# Side chains at a nanobody interface with HPr

The starting design is a 118-residue nanobody that sits against a largely helical surface of the phosphocarrier protein HPr from Bacillota.

Target sequence: MEKVTVTVVNAVGLHARPASLLTKLVKGFECDIEVYKNGNDNKRHQPKSILSIMALGAVQGDKLTFEAKGKDEKEAIKAIEDFVRNGCGE

Starting nanobody: EVQLVESGGGLVQPGGSLTLSCAASGSTFSSLVMAWYRQAPGKKRELVAGIDNPGEPYYADSVKGRFTISRDNAKNSVYLQMNSLRAEDTAVYYCAVLDRLTPDELHWGQGTLVTVSS

Predicted complex (target, then binder):
């Protein structure tokens, strides 16, 4: 299992286009991926679902923890980290 | 541009049921998501239920097992069946669409009030 915590830096957060882009990115990996925000690990969301990401409600400044488990878990976590740190395609 | 018309809100007793409807129209229409949000007084607007383009439904934990979303593609409509209603479900309910061509923001309906009270 690989894991990373990153801060949302883009003004709109993970809504609309950023949510669509994150979902498209993570669907390219085979591993199981979950995300939760601000340490709330009992409310987990599925980044492979655009609706789950939109429901997460992440805004600028929120800290997101992604956990990946599977064959390509390291590659997935690196890609997610880079995506979020670069402003979620914004 | 997408236009959204909600209906079906009203006053209902706890334990009751309501069906919300949302008809989408416009000169060109395609969507990544059709969804229902709600906003209670003094609270942030929250996603309640949604359905994506492949047809996979999503439900917030607070409504799972009580609410059912469905879509009628022929009528460009989405429905929210709300069962076992509780006082905390009292809110203005909004239909929302994330359009494929303009995914920068959600398109919103006018809202329909649901009041759950004795």
């Amino acid at each position: 299992m690989e894991k990373v915590t990153v801060t949302v830096v883009n003004a709109v957060g993970l809504h609309a286009r950023p949510a669509s882009l994150l979902t498209k990115l993570v669907k390219g990996f085979e591993c199981d991926i979950e995300v939760y925000k601000n340490g709330n690990d009992n409310k987990r969301h599925q980044p492979k679902s655009i609706l789950s990401i939109m429901a997460l409600g992440a805004v600028q400044g929120d800290k997101l923890t992604f956990e990946a488990k599977g064959k390509d878990e390291k590659e997935a976590i690196k890609a997610i980290e880079d995506f979020v740190r670069n402003g979620c395609g914004e | 541009e997408v236009q959204l018309v909600e209906s079906g809100g009203g006053l209902v007793q706890p334990g009751g049921s309501l069906t919300l409807s949302c008809a989408a129209s416009g000169s060109t229409f395609s969507s990544l998501v059709m969804a229902w949000y709600r906003q209670a007084p003094g609270k942030k607007r929250e996603l309640v239920a949604g359905i994506d383009n492949p047809g996979e439904p999503y439900y917030a934990d607070s409504v799972k097992g009580r609410f059912t979303i469905s879509r009628d593609n022929a009528k460009n409509s989405v429905y929210l069946q709300m069962n076992s209603l509780r006082a905390e479900d009292t809110a203005v309910y909004y239909c929302a669409v994330l359009d494929r061509l303009t995914p920068d923001e959600l398109h919103w309906g006018q809202g329909t009030l649901v009041t759950v009270s004795s």

The nanobody's Val33 (CDR1), Leu47 (framework), Tyr58 (CDR2) and Leu106 (CDR3) cover a patch formed by HPr Ile50, Leu51, Ser52, Met54 and Ala55. In CDR3, Leu98 rests on HPr Ala16, while Pro103 makes a backbone hydrogen bond and Asp104 a salt bridge with HPr Arg17.

All structures and binding outcomes here are computed, not measured. Numbering is sequential along each chain rather than by antibody convention. Every edit is made to the nanobody, starting from the baseline, the best design so far.

## Leu32Arg

Leu32 in CDR1 grazes HPr Ser20. What affinity change is expected for the Leu32Arg variant?

Prediction: None to speak of. The nanobody adopts a different pose, in which Arg32 has no consistent partner. The leucine's contact probably contributes little.

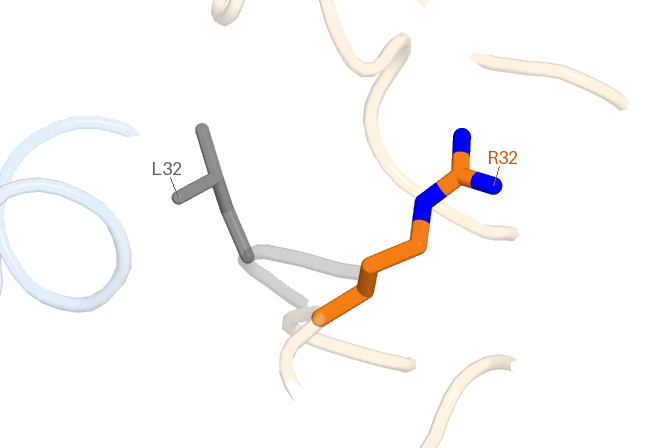
Leu32Arg, with the old binder laid onto the new pose, shows the old side chain in gray and the new in orange, with no target residue (blue elsewhere) close enough to draw. In every panel, a dashed line is a polar contact in that particular model; the text counts only contacts that most of the models share.

## Leu32Gly/Ala35Tyr

Leu32 brushes HPr Ser20, and Ala35 has no stable target contact. Suppose Leu32Gly/Ala35Tyr is introduced. What happens to predicted binding?

Prediction: It probably weakens. No reliable pose emerges. Tyrosine may crowd the interface, or glycine may loosen CDR1.

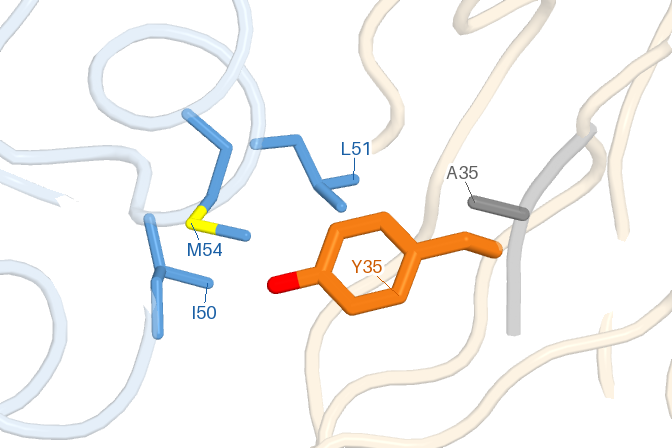
Ala35Tyr is shown with HPr Ile50, Leu51 and Met54.

## Asp104Trp

Asp104 forms the salt bridge with HPr Arg17. Is Asp104Trp modelled as a better, worse or equivalent binder?

Prediction: Equivalent. Trp104 lies against HPr Arg17 and Ser20 and makes a backbone hydrogen bond with Arg17. This may offset losing the salt bridge, Pro103's hydrogen bond and Tyr58's contact with HPr Ser52.

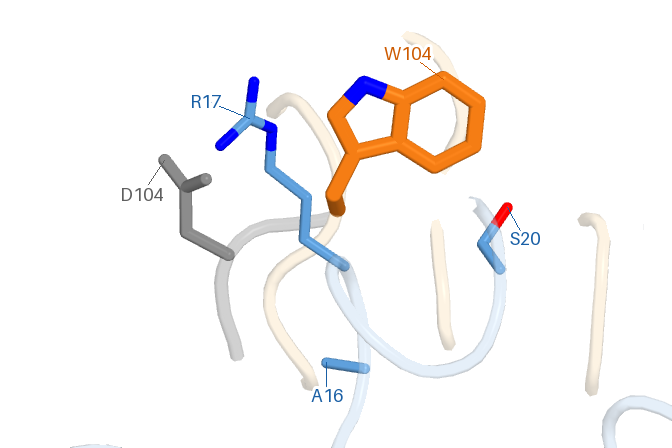
Asp104Trp is shown with HPr Ala16, Arg17 and Ser20.

## Gly50Ile

Gly50 in CDR2 just reaches HPr Leu51. Is it true that Gly50Ile leaves predicted binding unaffected?

Prediction: No, binding drops. The variant cannot be placed with confidence, perhaps because a branched side chain takes up room that HPr Leu51 needs.

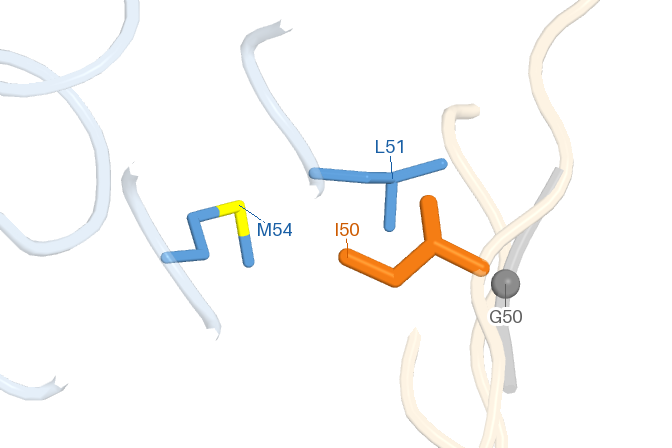
Gly50Ile is overlaid on the baseline pose beside HPr Leu51 and Met54.

## Leu32Arg/Tyr58Asp

Leu32 skims HPr Ser20, while Tyr58 lies across HPr Leu51, Ser52 and Ala55. Is Leu32Arg/Tyr58Asp expected to gain or lose affinity against the baseline?

Prediction: It loses a great deal. No dependable pose is found. Since Leu32Arg alone changes little, the likely cause is Tyr58Asp, which puts a small charged group where a ring covers a mostly nonpolar surface.

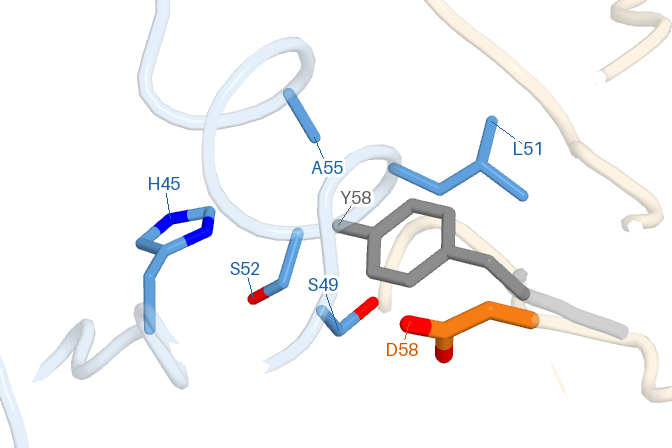
Tyr58Asp is overlaid on the baseline pose near HPr Leu51, Ser52 and Ala55.

## Met34Val/Pro103Gly

Met34 has no consistent target contact, and Pro103 hydrogen-bonds to the backbone of HPr Arg17. Does Met34Val/Pro103Gly leave modelled binding intact?

Prediction: Yes, and it improves it, making this the new baseline. Val34 lightly touches HPr Leu51 and Gly103 grazes HPr Arg17, but the hydrogen bond and Asp104's salt bridge are gone. These contacts do not explain the gain, and neither edit can be credited alone.

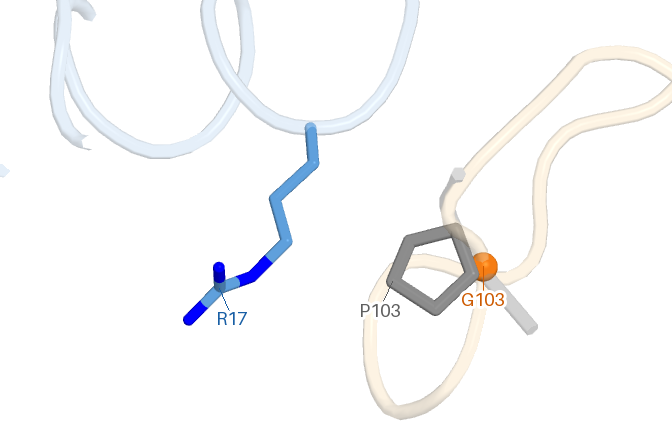
Pro103Gly is shown with HPr Arg17.

## Leu98Trp/Gly103Trp

Leu98 rests on HPr Ala16, and Gly103 brushes HPr Arg17. What is the expected affinity change for Leu98Trp/Gly103Trp?

Prediction: A decrease. Trp98 meets HPr Ala16, Ser20, Ile50 and Met54, and Trp103 meets HPr Arg17 and Ser20, but the nanobody's Leu47 loses its contact with HPr Met54. Two large rings may disturb how the framework sits.

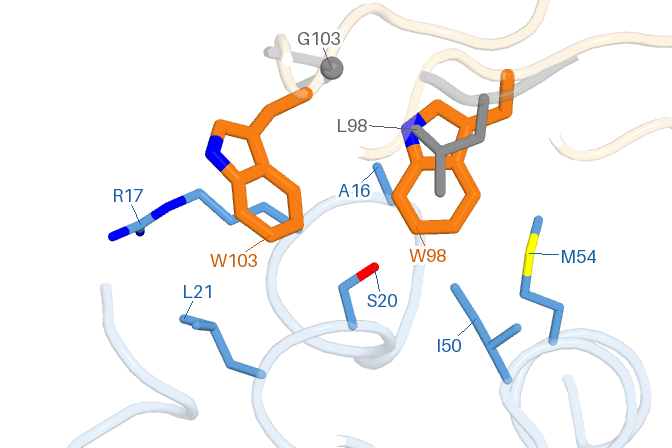
Leu98Trp/Gly103Trp is shown with HPr residues including Ala16, Arg17, Ser20 and Met54.

## Leu98Ser

Leu98 offers HPr Ala16 a nonpolar partner. Suppose Leu98Ser is introduced. What happens to predicted binding?

Prediction: It probably weakens sharply. The variant has no convincing pose, suggesting that serine is too small and polar to replace leucine's packing.

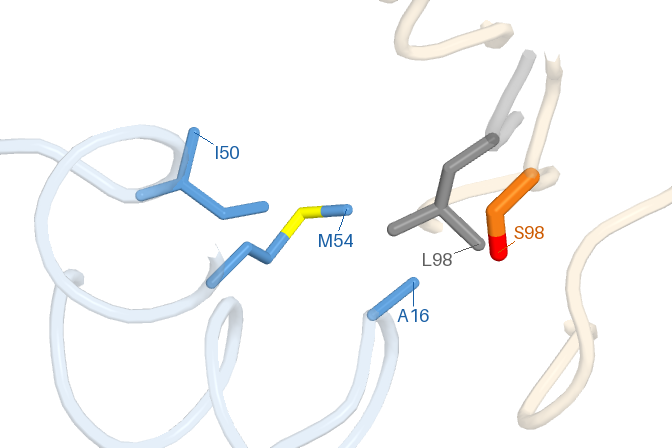
Leu98Ser is shown with HPr Ala16, Ile50 and Met54.

## Asp52Phe/Tyr58His

Asp52 in CDR2 grazes HPr Ile50 and Leu51, and Tyr58 covers HPr Leu51, Ser52 and Ala55. Evaluate Asp52Phe/Tyr58His: is the expected binder better, worse or equivalent?

Prediction: A far worse binder. No reliable pose results. The smaller, more polar histidine may cover the patch poorly, though phenylalanine could also contribute.

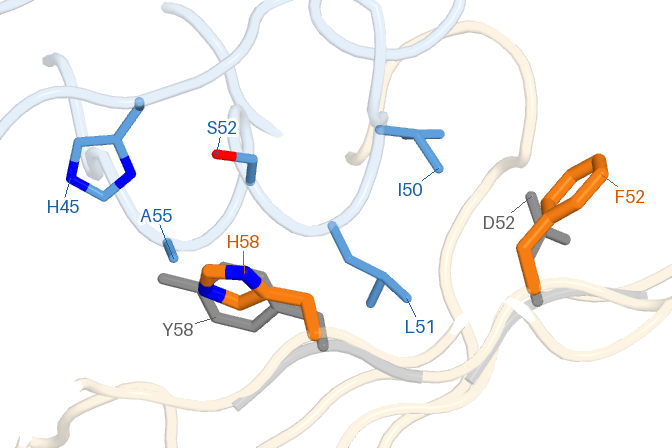
Asp52Phe/Tyr58His is overlaid on the baseline pose near HPr Ile50, Leu51, Ser52 and Ala55.

## Arg100Leu/Gly103Pro

In CDR3, Arg100 skims HPr Ser20 and Gly103 skims HPr Arg17. Is it true that Arg100Leu/Gly103Pro leaves computed binding unaffected?

Prediction: No, binding rises greatly, and this variant becomes the baseline. Leu100 lightly touches HPr Ser20 and Ile50. The restored Pro103 presses against HPr Arg17 and Ser20, and its backbone hydrogen bond and Asp104's salt bridge both return. Proline may steady the loop, and losing a positive charge may ease the approach to HPr Arg17, but the two effects are not separated.

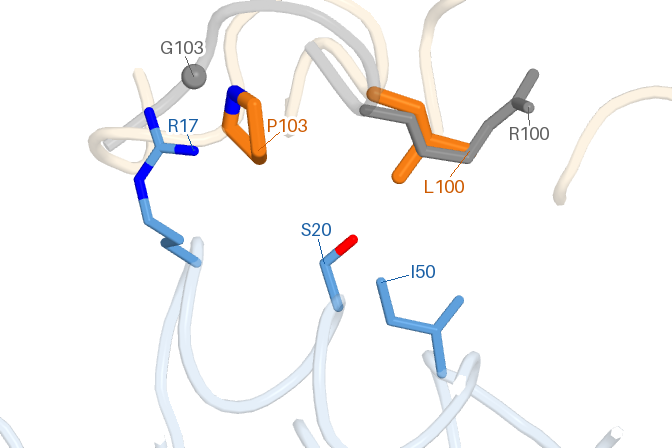
Arg100Leu/Gly103Pro is shown with HPr Arg17, Ser20 and Ile50.

## Leu98Asp/Asp104Glu

Leu98 sits against HPr Ala16, and Asp104 pairs with HPr Arg17. Does Leu98Asp/Asp104Glu gain or lose predicted affinity?

Prediction: It loses heavily. No trustworthy pose emerges. As with serine, a polar residue at position 98 probably removes useful packing, although the longer acid at 104 may share the blame.

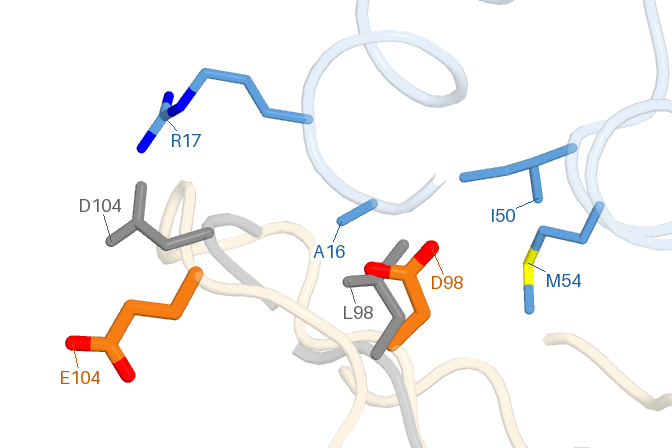
Leu98Asp/Asp104Glu is overlaid on the baseline pose beside HPr Ala16, Arg17, Ile50 and Met54.

## Leu106Val

In this baseline, Leu106 only brushes HPr Ala16 and Met54. Does Leu106Val leave modelled binding intact?

Prediction: Yes, essentially untouched. Val106 keeps a faint contact with HPr Ala16, so a shorter nonpolar side chain seems tolerable. The baseline retains leucine.

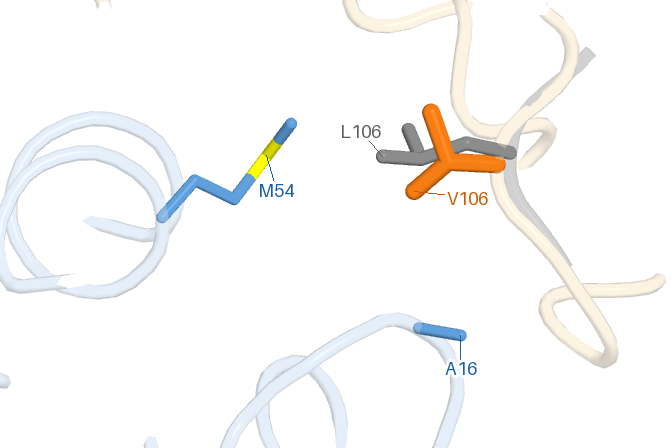
Leu106Val is shown with HPr Ala16 and Met54.

## Val34Leu/Asp52Glu

Val34 and Asp52 each just reach HPr Leu51. What affinity change is expected for Val34Leu/Asp52Glu?

Prediction: A decrease. Leu34 has no stable target contact, Glu52 lies against HPr Ile50, and HPr Met54 trades the nanobody's Leu47 for Leu106. A larger residue at 34 may shift the fit, or a charge may suit that nonpolar surface poorly.

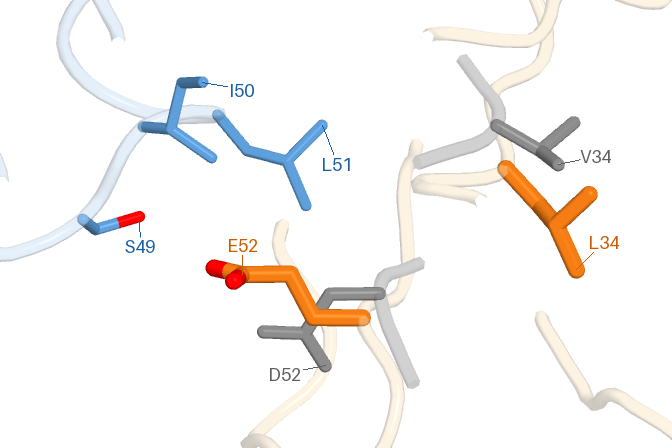
Val34Leu/Asp52Glu is shown with HPr Ser49, Ile50 and Leu51.

## Leu100Trp/Pro103Gln

Leu100 grazes HPr Ser20 and Ile50, while Pro103 rests on HPr Arg17 and Ser20 and hydrogen-bonds to the former. Suppose Leu100Trp/Pro103Gln is introduced. What happens to predicted binding?

Prediction: It likely becomes much weaker. Trp100 meets HPr Ser20, Lys24 and Ile50, and Gln103 contacts HPr Lys24 instead of Arg17. Asp104's salt bridge also disappears, suggesting that the added packing cannot make up for a displaced loop.

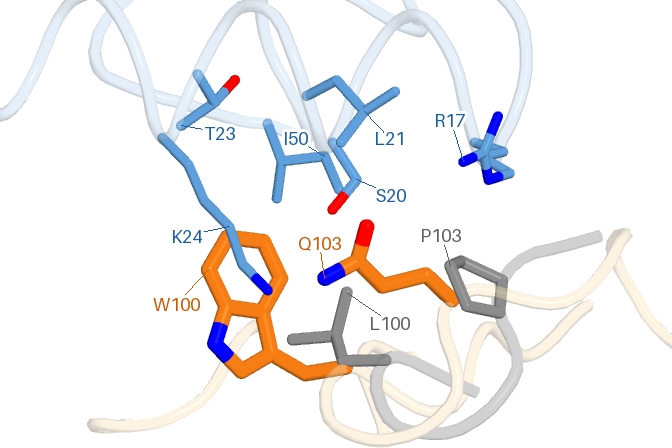
Leu100Trp/Pro103Gln is shown with HPr residues including Arg17, Ser20, Lys24 and Ile50.

## Ile51His

The nanobody's Ile51, in CDR2, makes a marginal contact with HPr Leu51. Is Ile51His modelled as a better, worse or equivalent binder?

Prediction: A worse binder. His51 touches the same residue just as lightly, so the contacts do not explain the loss.

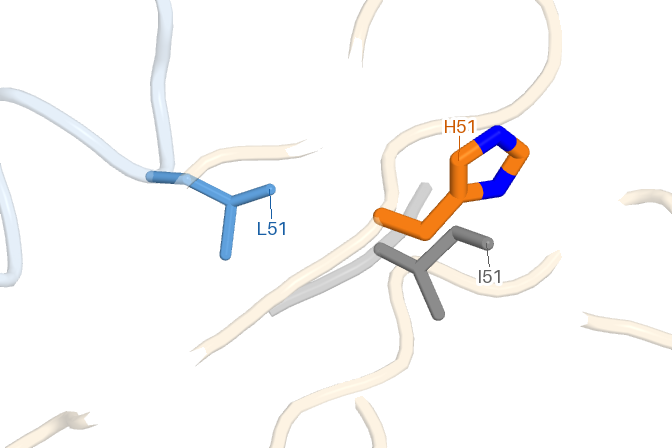
Ile51His is shown with HPr Leu51.

## Tyr58Arg

Tyr58 spans HPr Leu51, Ser52 and Ala55. Is it true that Tyr58Arg leaves predicted binding unaffected?

Prediction: No, binding drops steeply. Arg58 hydrogen-bonds to HPr His45 and still meets Leu51 and Ser52, but not Ala55. Meanwhile, HPr Arg17 loses Pro103's packing and Asp104's salt bridge. Tyrosine's broad, uncharged ring probably helps seat the whole nanobody.

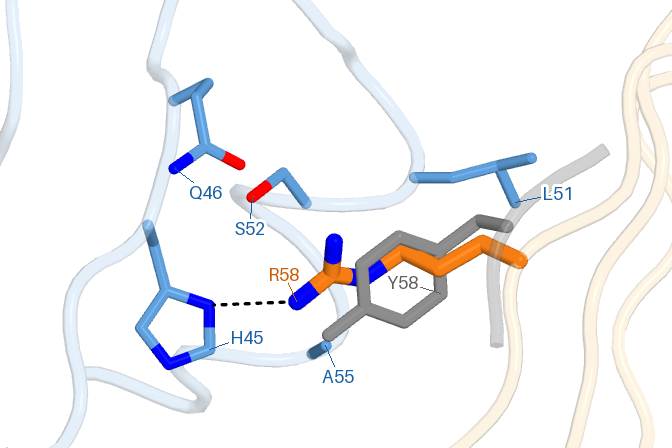
Tyr58Arg is shown with HPr residues including His45, Leu51, Ser52 and Ala55.

## Asp52Leu

Asp52 brushes HPr Leu51. Is Asp52Leu expected to gain or lose affinity against the baseline?

Prediction: Neither; affinity is conserved. Leu52 settles against HPr Leu51, and Asp104 takes over the backbone hydrogen bond to HPr Arg17. However, Val33 loses its packing with HPr Ile50, as does Pro103 with HPr Arg17, so gains and losses may cancel.

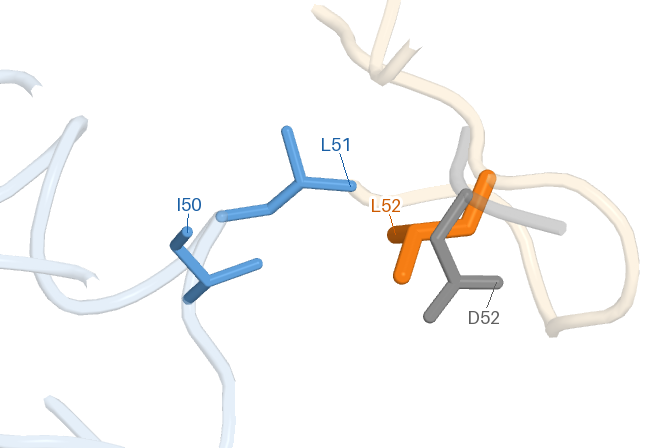
Asp52Leu is shown with HPr Ile50 and Leu51.

## Pro54Glu

Pro54 in CDR2 has no regular contact with the target. Does Pro54Glu leave computed binding intact?

Prediction: Yes, and it improves it, so the edit is kept. Glu54 just reaches HPr Lys27, while Pro103 loses its packing with HPr Ser20. Attraction between opposite charges is a plausible reason, though no salt bridge is seen.

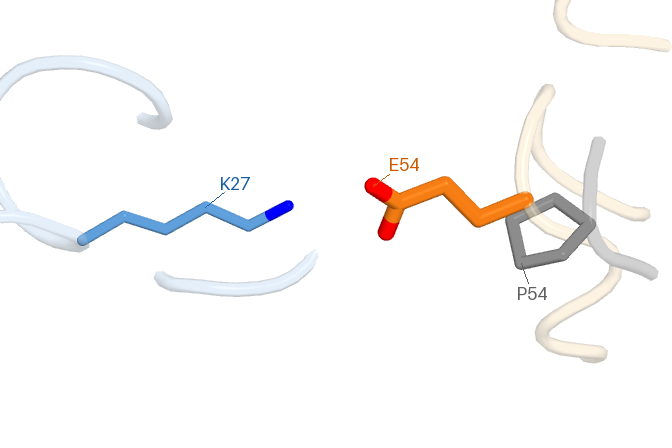
Pro54Glu is shown with HPr Lys27.

## Met34Val/Pro54Glu/Arg100Leu

The best design overall differs from the start by these three edits and is predicted to bind far better, with a confidently modelled interface.

Final nanobody: EVQLVESGGGLVQPGGSLTLSCAASGSTFSSLVVAWYRQAPGKKRELVAGIDNEGEPYYADSVKGRFTISRDNAKNSVYLQMNSLRAEDTAVYYCAVLDLLTPDELHWGQGTLVTVSS

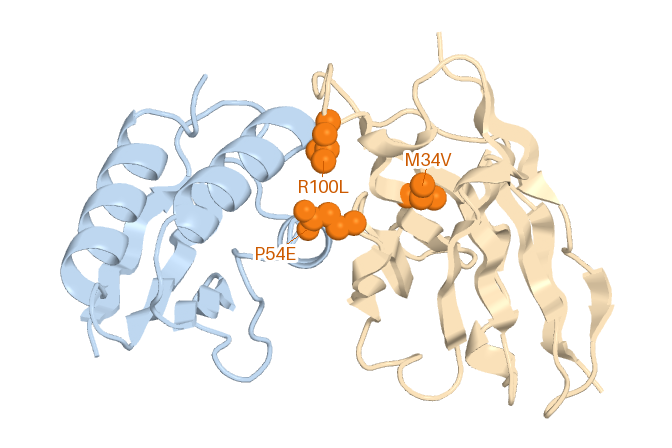
The final complex shows HPr in pale blue and the nanobody in pale orange, with side chains that differ from the start as orange spheres.

The predictions favor a binder that holds two parts of HPr at once. Nonpolar Val33, Leu47 and Leu106, together with the ring of Tyr58, cover the target patch from Ile50 to Ala55. In CDR3, Leu98 supplies a medium-sized hydrophobic partner for HPr Ala16, while rigid Pro103 and acidic Asp104 engage HPr Arg17, though tryptophan at 104 does about as well in the starting design. Around these positions, the favored combination has valine at 34, leucine at 100 and glutamate at 54.

The predictions argue against replacing Tyr58 with a charged residue, making position 98 polar, enlarging Gly50 or putting histidine at 51. They also disfavor the bulky pairs tried at 98/103 and 100/103, which add contacts while disrupting existing ones.